User: An arginine on a helix stands out at the site on my target, a type II toxin-antitoxin VapC family toxin from Lautropia.

Target: MNILCDTHVLLWFLDGQTRRFPAETLGLLMDEGNTLHYSDASIWEIAIKFKQKRPDFPYDPQHTVDALNDQEFLQVPIRLRHILETMKLPAVHGDPFDRLLLAQARADGFLLLTADRRILQYQDVLVRAV

Starting minibinder: MTKEEMEQKMDEYEAKANAALAYVRELYANGGDSPESKKLIKAAWKEVRKYMKKYAKTLLELEAQ

A model of the two together, with the target as the first chain:
């Protein structure tokens, strides 16, 4: 399967927080038959938060990209079709980054792994909560 | 293997993955830009994933019982 991880899932994975994942989700992440992906939207979110210099957010965006590439995650660039797809999503309140991730998953046919259970209400997208 | 033995193995795998991850972070903190450092970082990430896979496999076996 082609799996798109949301920002929290990416950071928990890279931070070794295996205990945050249900066994089924951890199995999906470790199954070599699956291809893991990260979005440029997540890297942008990380960069914004890192620039704020919070003590609880030490994730340098360049080191994060390097780590994801070393772990063989595939990059999903933001494309115009993804931006326009956000207009087709139901009117549900949400972080612009989460909406763009959902739009990318819908447009390109990813399984979206997300920490946000509210995204499970989108019926057109295969979503797994963590 | 017993439930307790599987849980002990999981703790060992987690500890080994975290040790490899600490080494990755140390390499990034020391610059990480040289071709030699990049090779070490890639090898250390493979160790992290190796033990995360062992952890995941053991967890799935534990829950299947």
């Amino acid at each position: 399967m082609n799996i798109l991880c949301d920002t929290h899932v990416l950071l928990w994975f890279l931070d070794g927080q295996t205990r945050r994942f249900p066994a089924e989700t951890l199995g999906l992440l470790m199954d070599e038959g699956n291809t893991l992906h990260y979005s440029d939207a997540s890297i942008w979110e990380i960069a914004i938060k890192f620039k704020q210099k919070r003590p609880d957010f030490p994730y340098d965006p360049q080191h994060t990209v390097d780590a994801l590439n070393d772990q063989e995650f595939l990059q999903v660039p933001i494309r115009l079709r993804h931006i326009l797809e956000t207009m087709k999503l139901p009117a549900v309140h949400g972080d612009p980054f989460d909406r763009l991730l959902l739009a990318q998953a819908r447009a390109d046919g990813f399984l979206l792994l997300t920490a946000d259970r509210r995204i499970l209400q989108y019926q057109d997208v295969l979503v797994r909560a963590v | 293997m017993t439930k307790e033995e599987m849980e002990q193995k999981m703790d060992e795998y987690e500890a080994k993955a975290n040790a490899a991850l600490a080494y990755v972070r140390e390499l990034y903190a020391n610059g990480g830009d040289s071709p030699e450092s990049k090779k070490l970082i890639k090898a250390a990430w493979k160790e992290v994933r190796k033990y995360m896979k062992k952890y995941a496999k053991t967890l799935l076996e534990l829950e299947a019982q």

How are mutations judged?

Expert: Each step is compared with the best design so far. Nothing is assayed; all structures and effects on binding are a model's predictions.

User: Are tryptophan in place of Leu21, valine in place of Ile41, histidine in place of Lys42 and serine in place of Arg49 expected to increase the binder's affinity?

Expert: No; a decrease is expected. Originally, Leu21 on the binder's first helix rests against target Asp15, while Arg49 on the second hydrogen-bonds to the target backbone. The variant cannot be placed reliably, leaving the cause open.

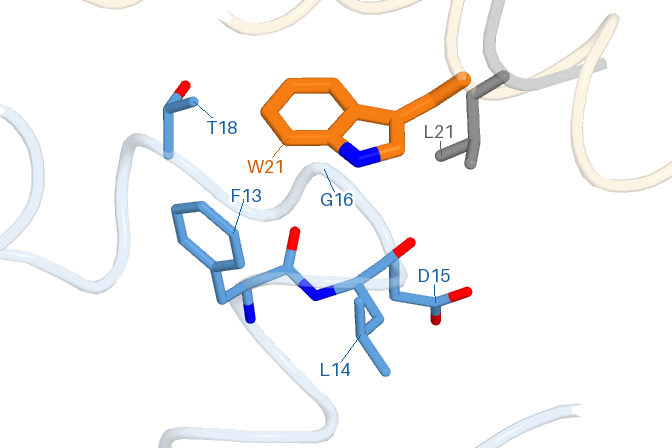
Tryptophan (orange) in place of Leu21 (gray), with target residues including Asp15 in blue. The close-ups each come from a single predicted structure, whose polar contacts are dashed; the text follows the consensus of the predictions, so the two can differ.

User: What happens to affinity with valine in place of Leu21 and tryptophan in place of Tyr28?

Expert: Predicted affinity rises sharply, and both are kept. Val21 still meets target Asp15. Where Tyr28 only grazes the target, Trp28 lies against its His63 and Ala67, plausibly because the larger ring covers more surface.

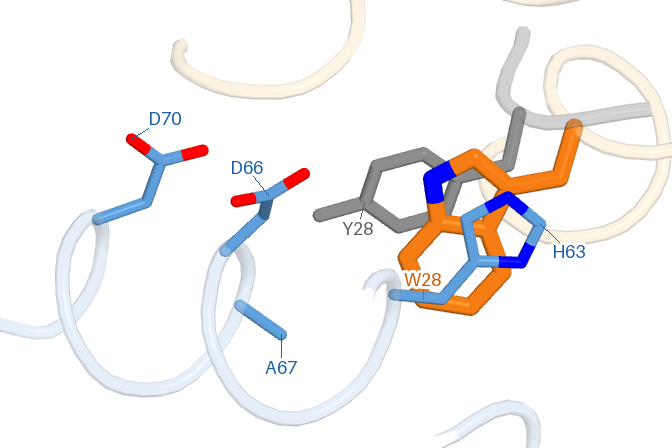
Tryptophan in place of Tyr28, with target His63 and Ala67.

User: Do leucine in place of Val21 and phenylalanine in place of Tyr55 compromise recognition?

Expert: No, predicted recognition is about the same; neither is kept. Leu21 meets target Asp15 as valine does, and Phe55 retains target Thr18 and Leu26 while adding Arg19. The hydroxyl seems dispensable, and Trp28 probably explains the previous gain.

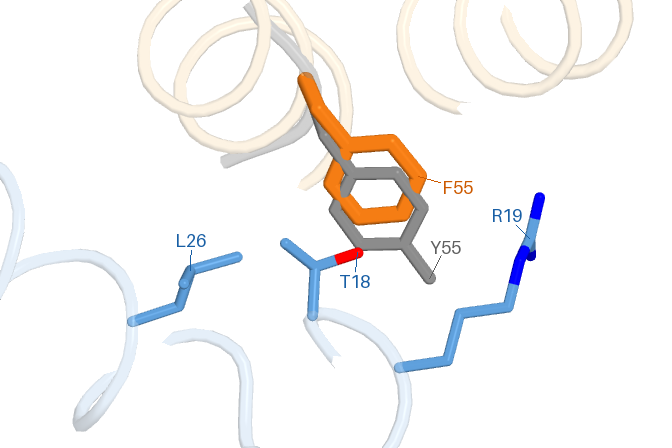
Phenylalanine in place of Tyr55, with target Thr18, Arg19 and Leu26.

User: Would methionine in place of Glu14 and arginine in place of Lys42 be a step backward?

Expert: Yes, modelled binding worsens. Arg42 preserves contact with target Asp70. Met14 touches target Thr18 and Arg19 but cannot replace glutamate's salt bridge to that arginine, the likelier cost.

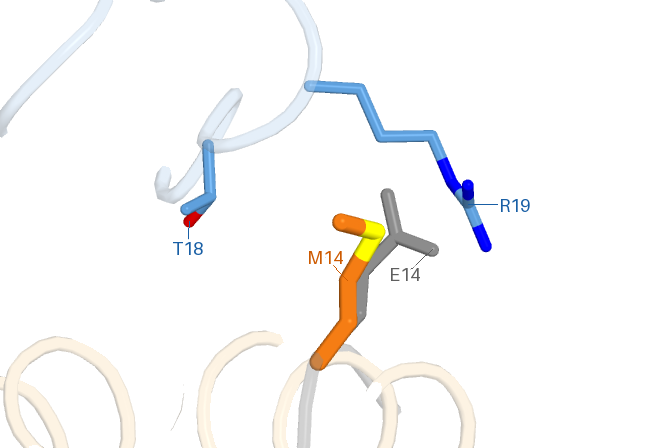
Methionine in place of Glu14, with target Thr18 and Arg19.

User: Should proline in place of Trp28 and tryptophan in place of Leu60 increase affinity?

Expert: No; a large decrease is expected. Pro28 gives up target His63 and Ala67 and may distort its own helix. Trp60 only brushes target Ala23, where leucine sits snugly.

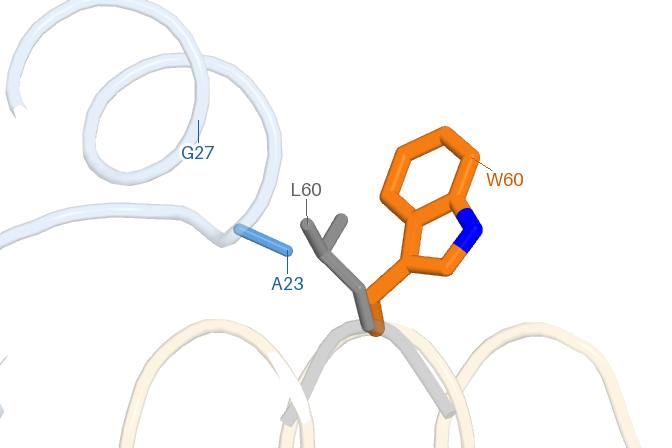
Tryptophan in place of Leu60, with target Ala23 and Gly27.

User: How does affinity respond to glutamate in place of Trp28, leucine in place of Ile41, methionine in place of Arg49 and glutamate in place of Tyr55?

Expert: Computed affinity falls. Glu28 loses target Ala67, Leu41 makes no lasting contact, and Met49 trades a backbone hydrogen bond for packing. Glu55 gains a hydrogen bond to target Thr18 and a salt bridge to Arg19, apparently too little compensation.

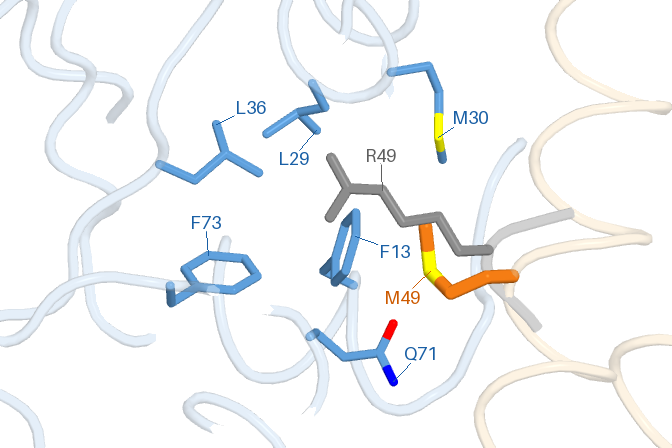
Methionine in place of Arg49, with target Phe13, Met30 and Gln71.

User: Do asparagine in place of Ile41, histidine in place of Trp45, isoleucine in place of Lys53 and methionine in place of Leu59 compromise recognition?

Expert: Yes, severely, in the prediction. The smaller His45 hydrogen-bonds to target Asp70 but no longer reaches Leu14, and Ile53 forfeits the salt bridge to target Glu32. Contacts at binder positions 41 and 59 are unchanged, so those losses are the likelier causes.

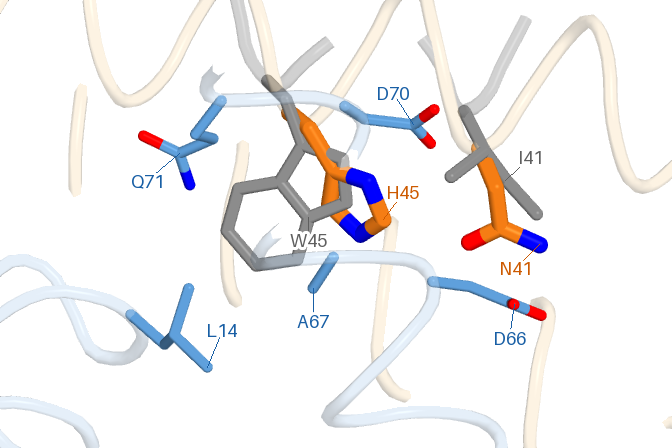
Histidine in place of Trp45 and asparagine in place of Ile41, with target Leu14 and Asp70.

User: Would alanine in place of both Asp11 and Glu14, tyrosine in place of Trp28 and asparagine in place of Ala56 set the binder back?

Expert: Yes, predicted binding worsens greatly. Both salt bridges to target Arg19 vanish, Tyr28 loses target His63, and Asn56 loses target Met30. New hydrogen bonds to target Asp70 and the Ala23 backbone seem unable to offset this.

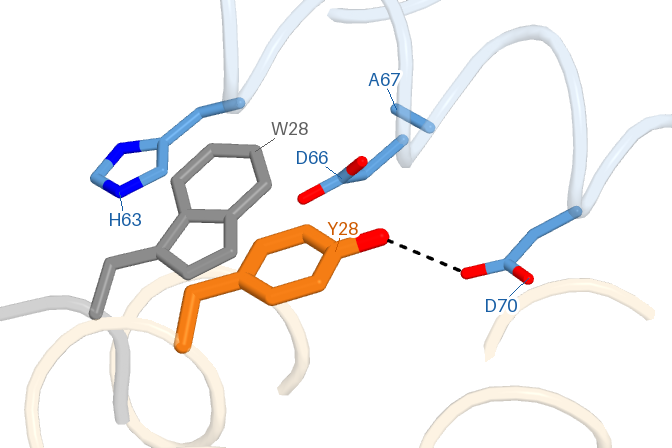
Tyrosine in place of Trp28, with target His63, Ala67 and Asp70.

User: Are glutamate in place of Asp11 and isoleucine in place of Arg25 expected to raise affinity?

Expert: No; a decrease is expected. Glu11 keeps the charge but not the salt bridge to target Arg19, while uncharged Ile25 abandons the one to target Asp15. Either loss could matter.

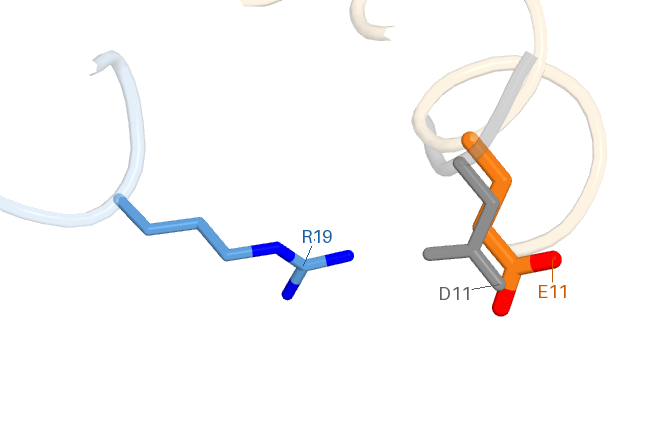
Glutamate in place of Asp11, with target Arg19.

User: What happens with glutamate in place of Arg25 and methionine in place of Arg49?

Expert: Predicted affinity falls steeply. Glu25 puts a negative charge beside target Asp15, probably turning attraction into repulsion. Met49 nestles against target Phe13 and Met30 but drops arginine's hydrogen bond to the target's Gln71 backbone.

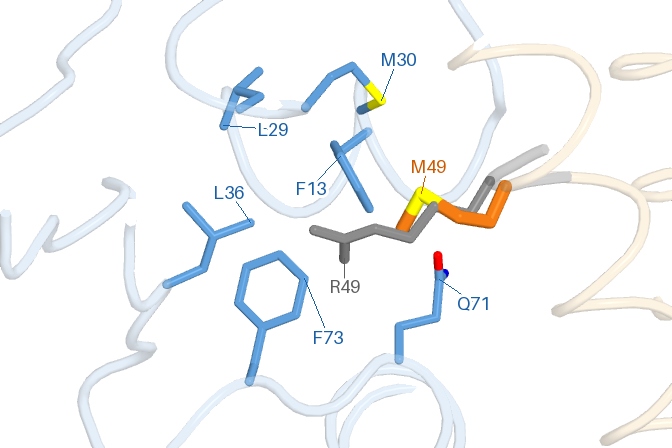
Methionine in place of Arg49, with target Phe13, Met30 and Gln71.

User: Do tyrosine in place of Trp28 and lysine in place of Arg49 impair recognition?

Expert: Yes, modelled recognition suffers. Tyr28 holds target His63 but not Ala67, and Lys49 misses the backbone bond to target Gln71. Preserving aromatic character and charge is apparently not enough.

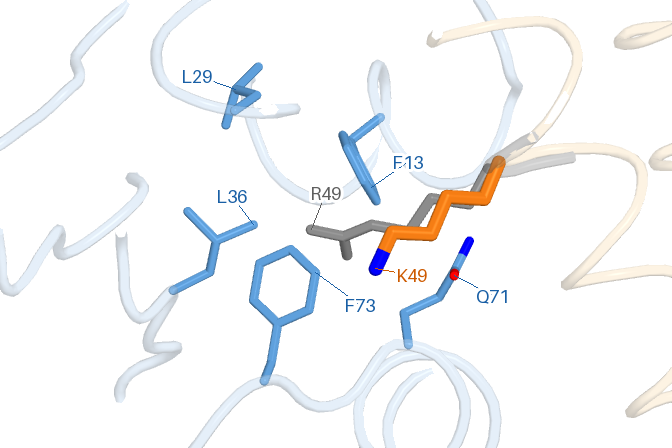
Lysine in place of Arg49, with target Leu29 and Gln71.

User: Would tyrosine in place of Trp28 and glutamine in place of Met52 be a step backward?

Expert: Yes, computed binding worsens. Tyr28 again loses target Ala67, despite bonding to the His63 backbone. Gln52 retains target Thr18 and Met30 but loses Phe13, whose ring presumably prefers nonpolar methionine.

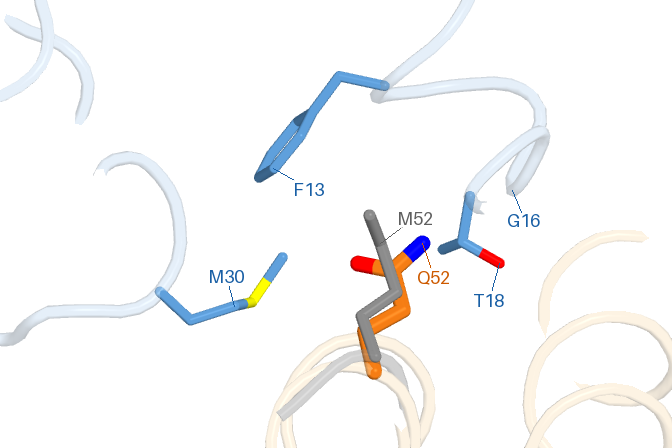
Glutamine in place of Met52, with target Phe13, Thr18 and Met30.

User: Should isoleucine in place of Val21 and tyrosine in place of Leu59 increase affinity?

Expert: Yes, an increase is expected, and both carry forward. Ile21 stays against target Asp15, while Tyr59 extends leucine's contact with target Ala23 to Leu26. Binder Glu14 also gains a hydrogen bond to target Thr18. Broader packing may help, though neither mutation is isolated.

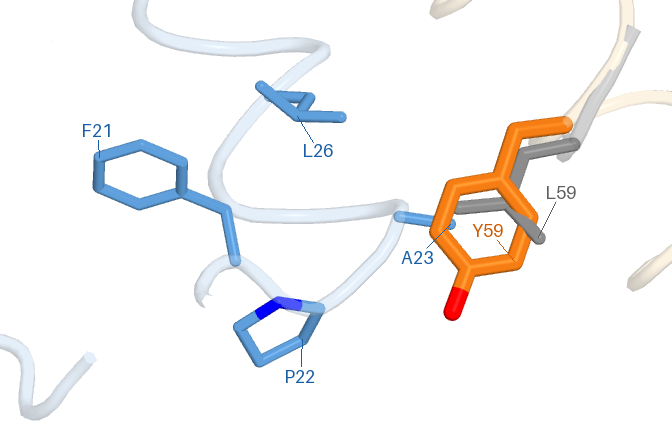
Tyrosine in place of Leu59, with target Ala23 and Leu26.

User: What becomes of affinity with aspartate in place of Glu14, phenylalanine in place of Asn18, leucine in place of Trp28 and arginine in place of Lys53?

Expert: It is predicted to fall. Asp14 keeps its polar bonds but loses packing against target Arg19, Phe18 finds no stable partner, and Leu28 loses target Ala67. Together these seem to outweigh Arg53's new hydrogen bond to the target's Met30 backbone.

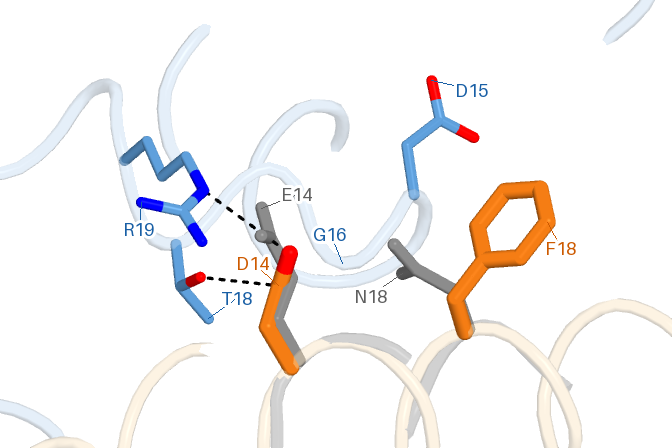
Aspartate in place of Glu14 and phenylalanine in place of Asn18, with target Asp15, Thr18 and Arg19.

User: Do glutamate in place of Asp11 and glutamine in place of Lys53 compromise recognition?

Expert: No, predicted recognition is essentially unaffected; neither is kept. Salt bridges to target Arg19 and Glu32 disappear, though Gln53 still touches target Met30. Both bridges look expendable, suggesting that losing Arg25 drives the earlier decline involving Glu11.

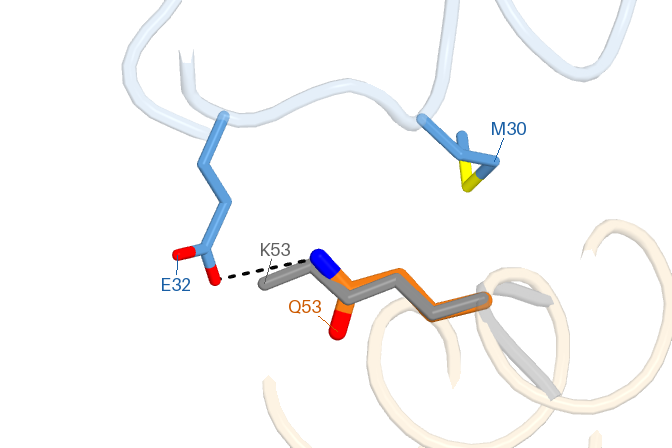
Glutamine in place of Lys53, with target Met30 and Glu32.

User: Would alanine in place of both Asp11 and Val48, phenylalanine in place of Tyr55 and serine in place of Ala56 be a step backward?

Expert: No, a predicted step forward, and all four join the best design so far. Phe55 adds target Arg19, Ser56 keeps target Leu26 and Met30, and binder Met52 gains target Gly16. Ala11 surrenders its salt bridge, and position 48 has no consistent contact either way. These shifts do not clearly explain the gain.

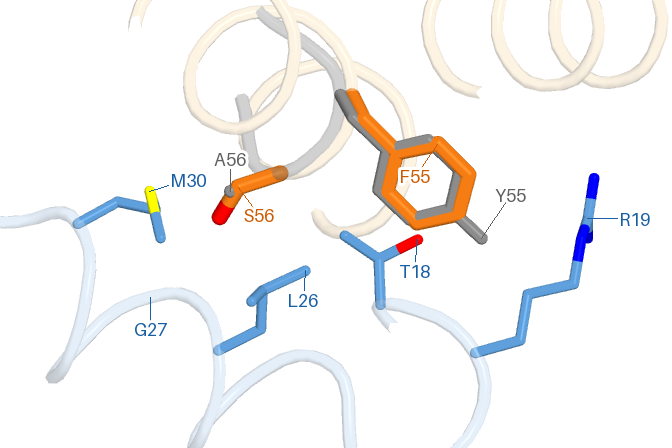
Phenylalanine in place of Tyr55 and serine in place of Ala56, with target Arg19, Leu26 and Met30.

User: Are glutamate in place of Met10, tyrosine in place of Trp28, asparagine in place of Arg49 and glutamine in place of Phe55 expected to increase affinity?

Expert: No; a large decrease is expected. Glu10 gains a salt bridge to target Arg19, but Tyr28 loses target Ala67, Asn49 loses the backbone bond, and Gln55 exchanges aromatic packing for a hydrogen bond to target Thr18. The new polar contacts seem poor substitutes.

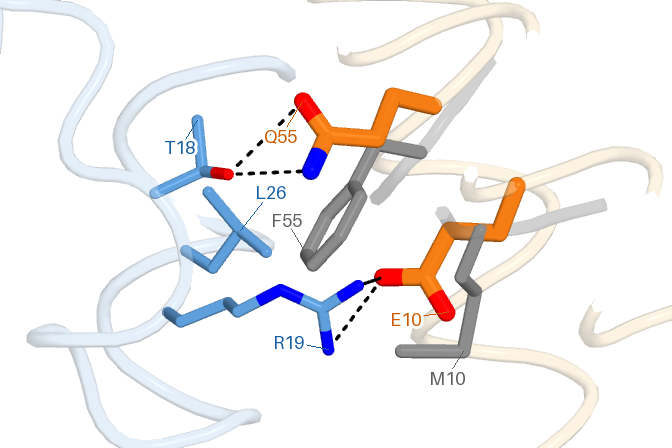
Glutamine in place of Phe55 and glutamate in place of Met10, with target Thr18, Arg19 and Leu26.

User: What happens with glutamine in place of Ala11, histidine in place of Trp28, serine in place of Ile41 and leucine in place of Trp45?

Expert: Predicted affinity drops sharply. No dependable arrangement emerges, so the new contacts are unknown. Removing both tryptophans, which cover target Leu14, His63, Ala67, Asp70 and Gln71, is a plausible cause.

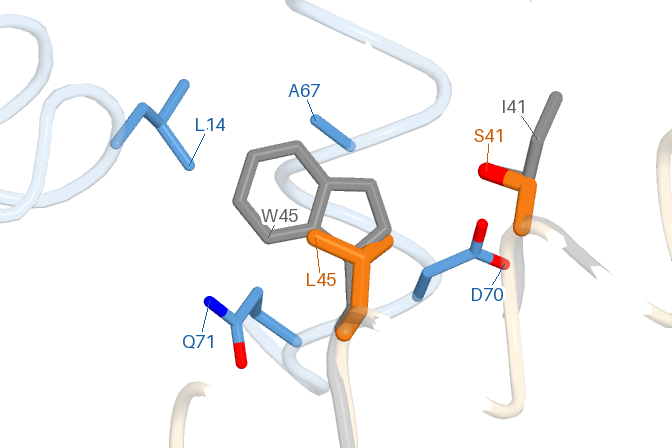
Leucine in place of Trp45 and serine in place of Ile41, overlaid on the earlier design's pose, with target Leu14 and Asp70.

User: Do valine in place of Ile21 and glutamate in place of Arg49 compromise recognition?

Expert: Yes, modelled recognition suffers badly. Val21 meets target Asp15, which Ile21 now only skims, and is tolerated earlier. Suspicion therefore falls on Glu49, which cannot donate arginine's hydrogen bond to the target's Gln71 backbone and makes no lasting contact.

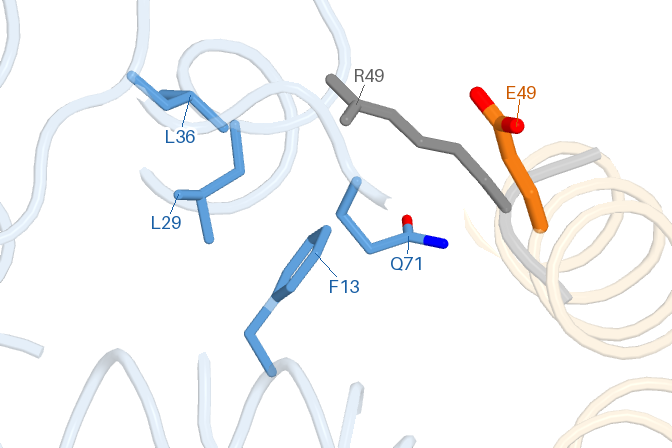
Glutamate in place of Arg49, with target Leu29 and Gln71.

User: Which design is best overall?

Expert: The one carrying Ala11, Ile21, Trp28, Ala48, Phe55, Ser56 and Tyr59. It is predicted to bind far better than the start, with a confidently modelled interface.

Its sequence: MTKEEMEQKMAEYEAKANAAIAYVRELWANGGDSPESKKLIKAAWKEARKYMKKFSKTYLELEAQ

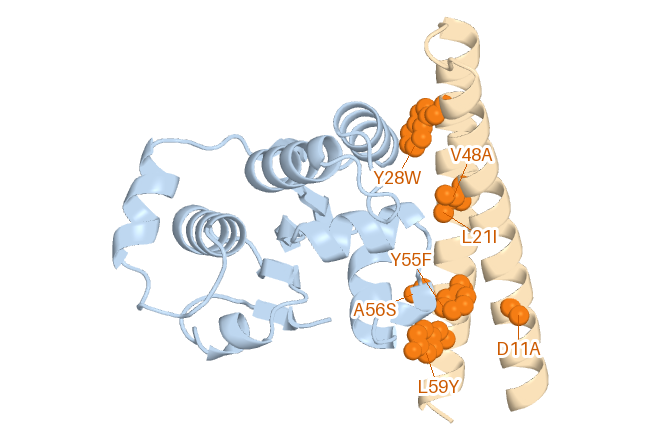
The final complex, with the target pale blue, the binder pale orange and side chains differing from the start as orange spheres.

User: What does this target want from a binder?

Expert: The predictions favor tryptophans at binder positions 28 and 45, covering the target helix from His63 to Gln71. They also favor methionine at 52 against target Phe13 and Met30, aromatic rings at 55 and 59 near target Thr18, Ala23 and Leu26, and a small residue at 56.

The preferred polar anchors are Glu14 for target Arg19, Arg25 for target Asp15, and Arg49 for the target's Gln71 backbone. Salt bridges from binder positions 11 and 53 appear optional.

Because mutations come in groups, individual roles remain inferences. Still, the predictions argue against shrinking either tryptophan, replacing Arg49, putting an acid beside target Asp15, or trading the packing at binder positions 52 and 55 for flexible polar side chains.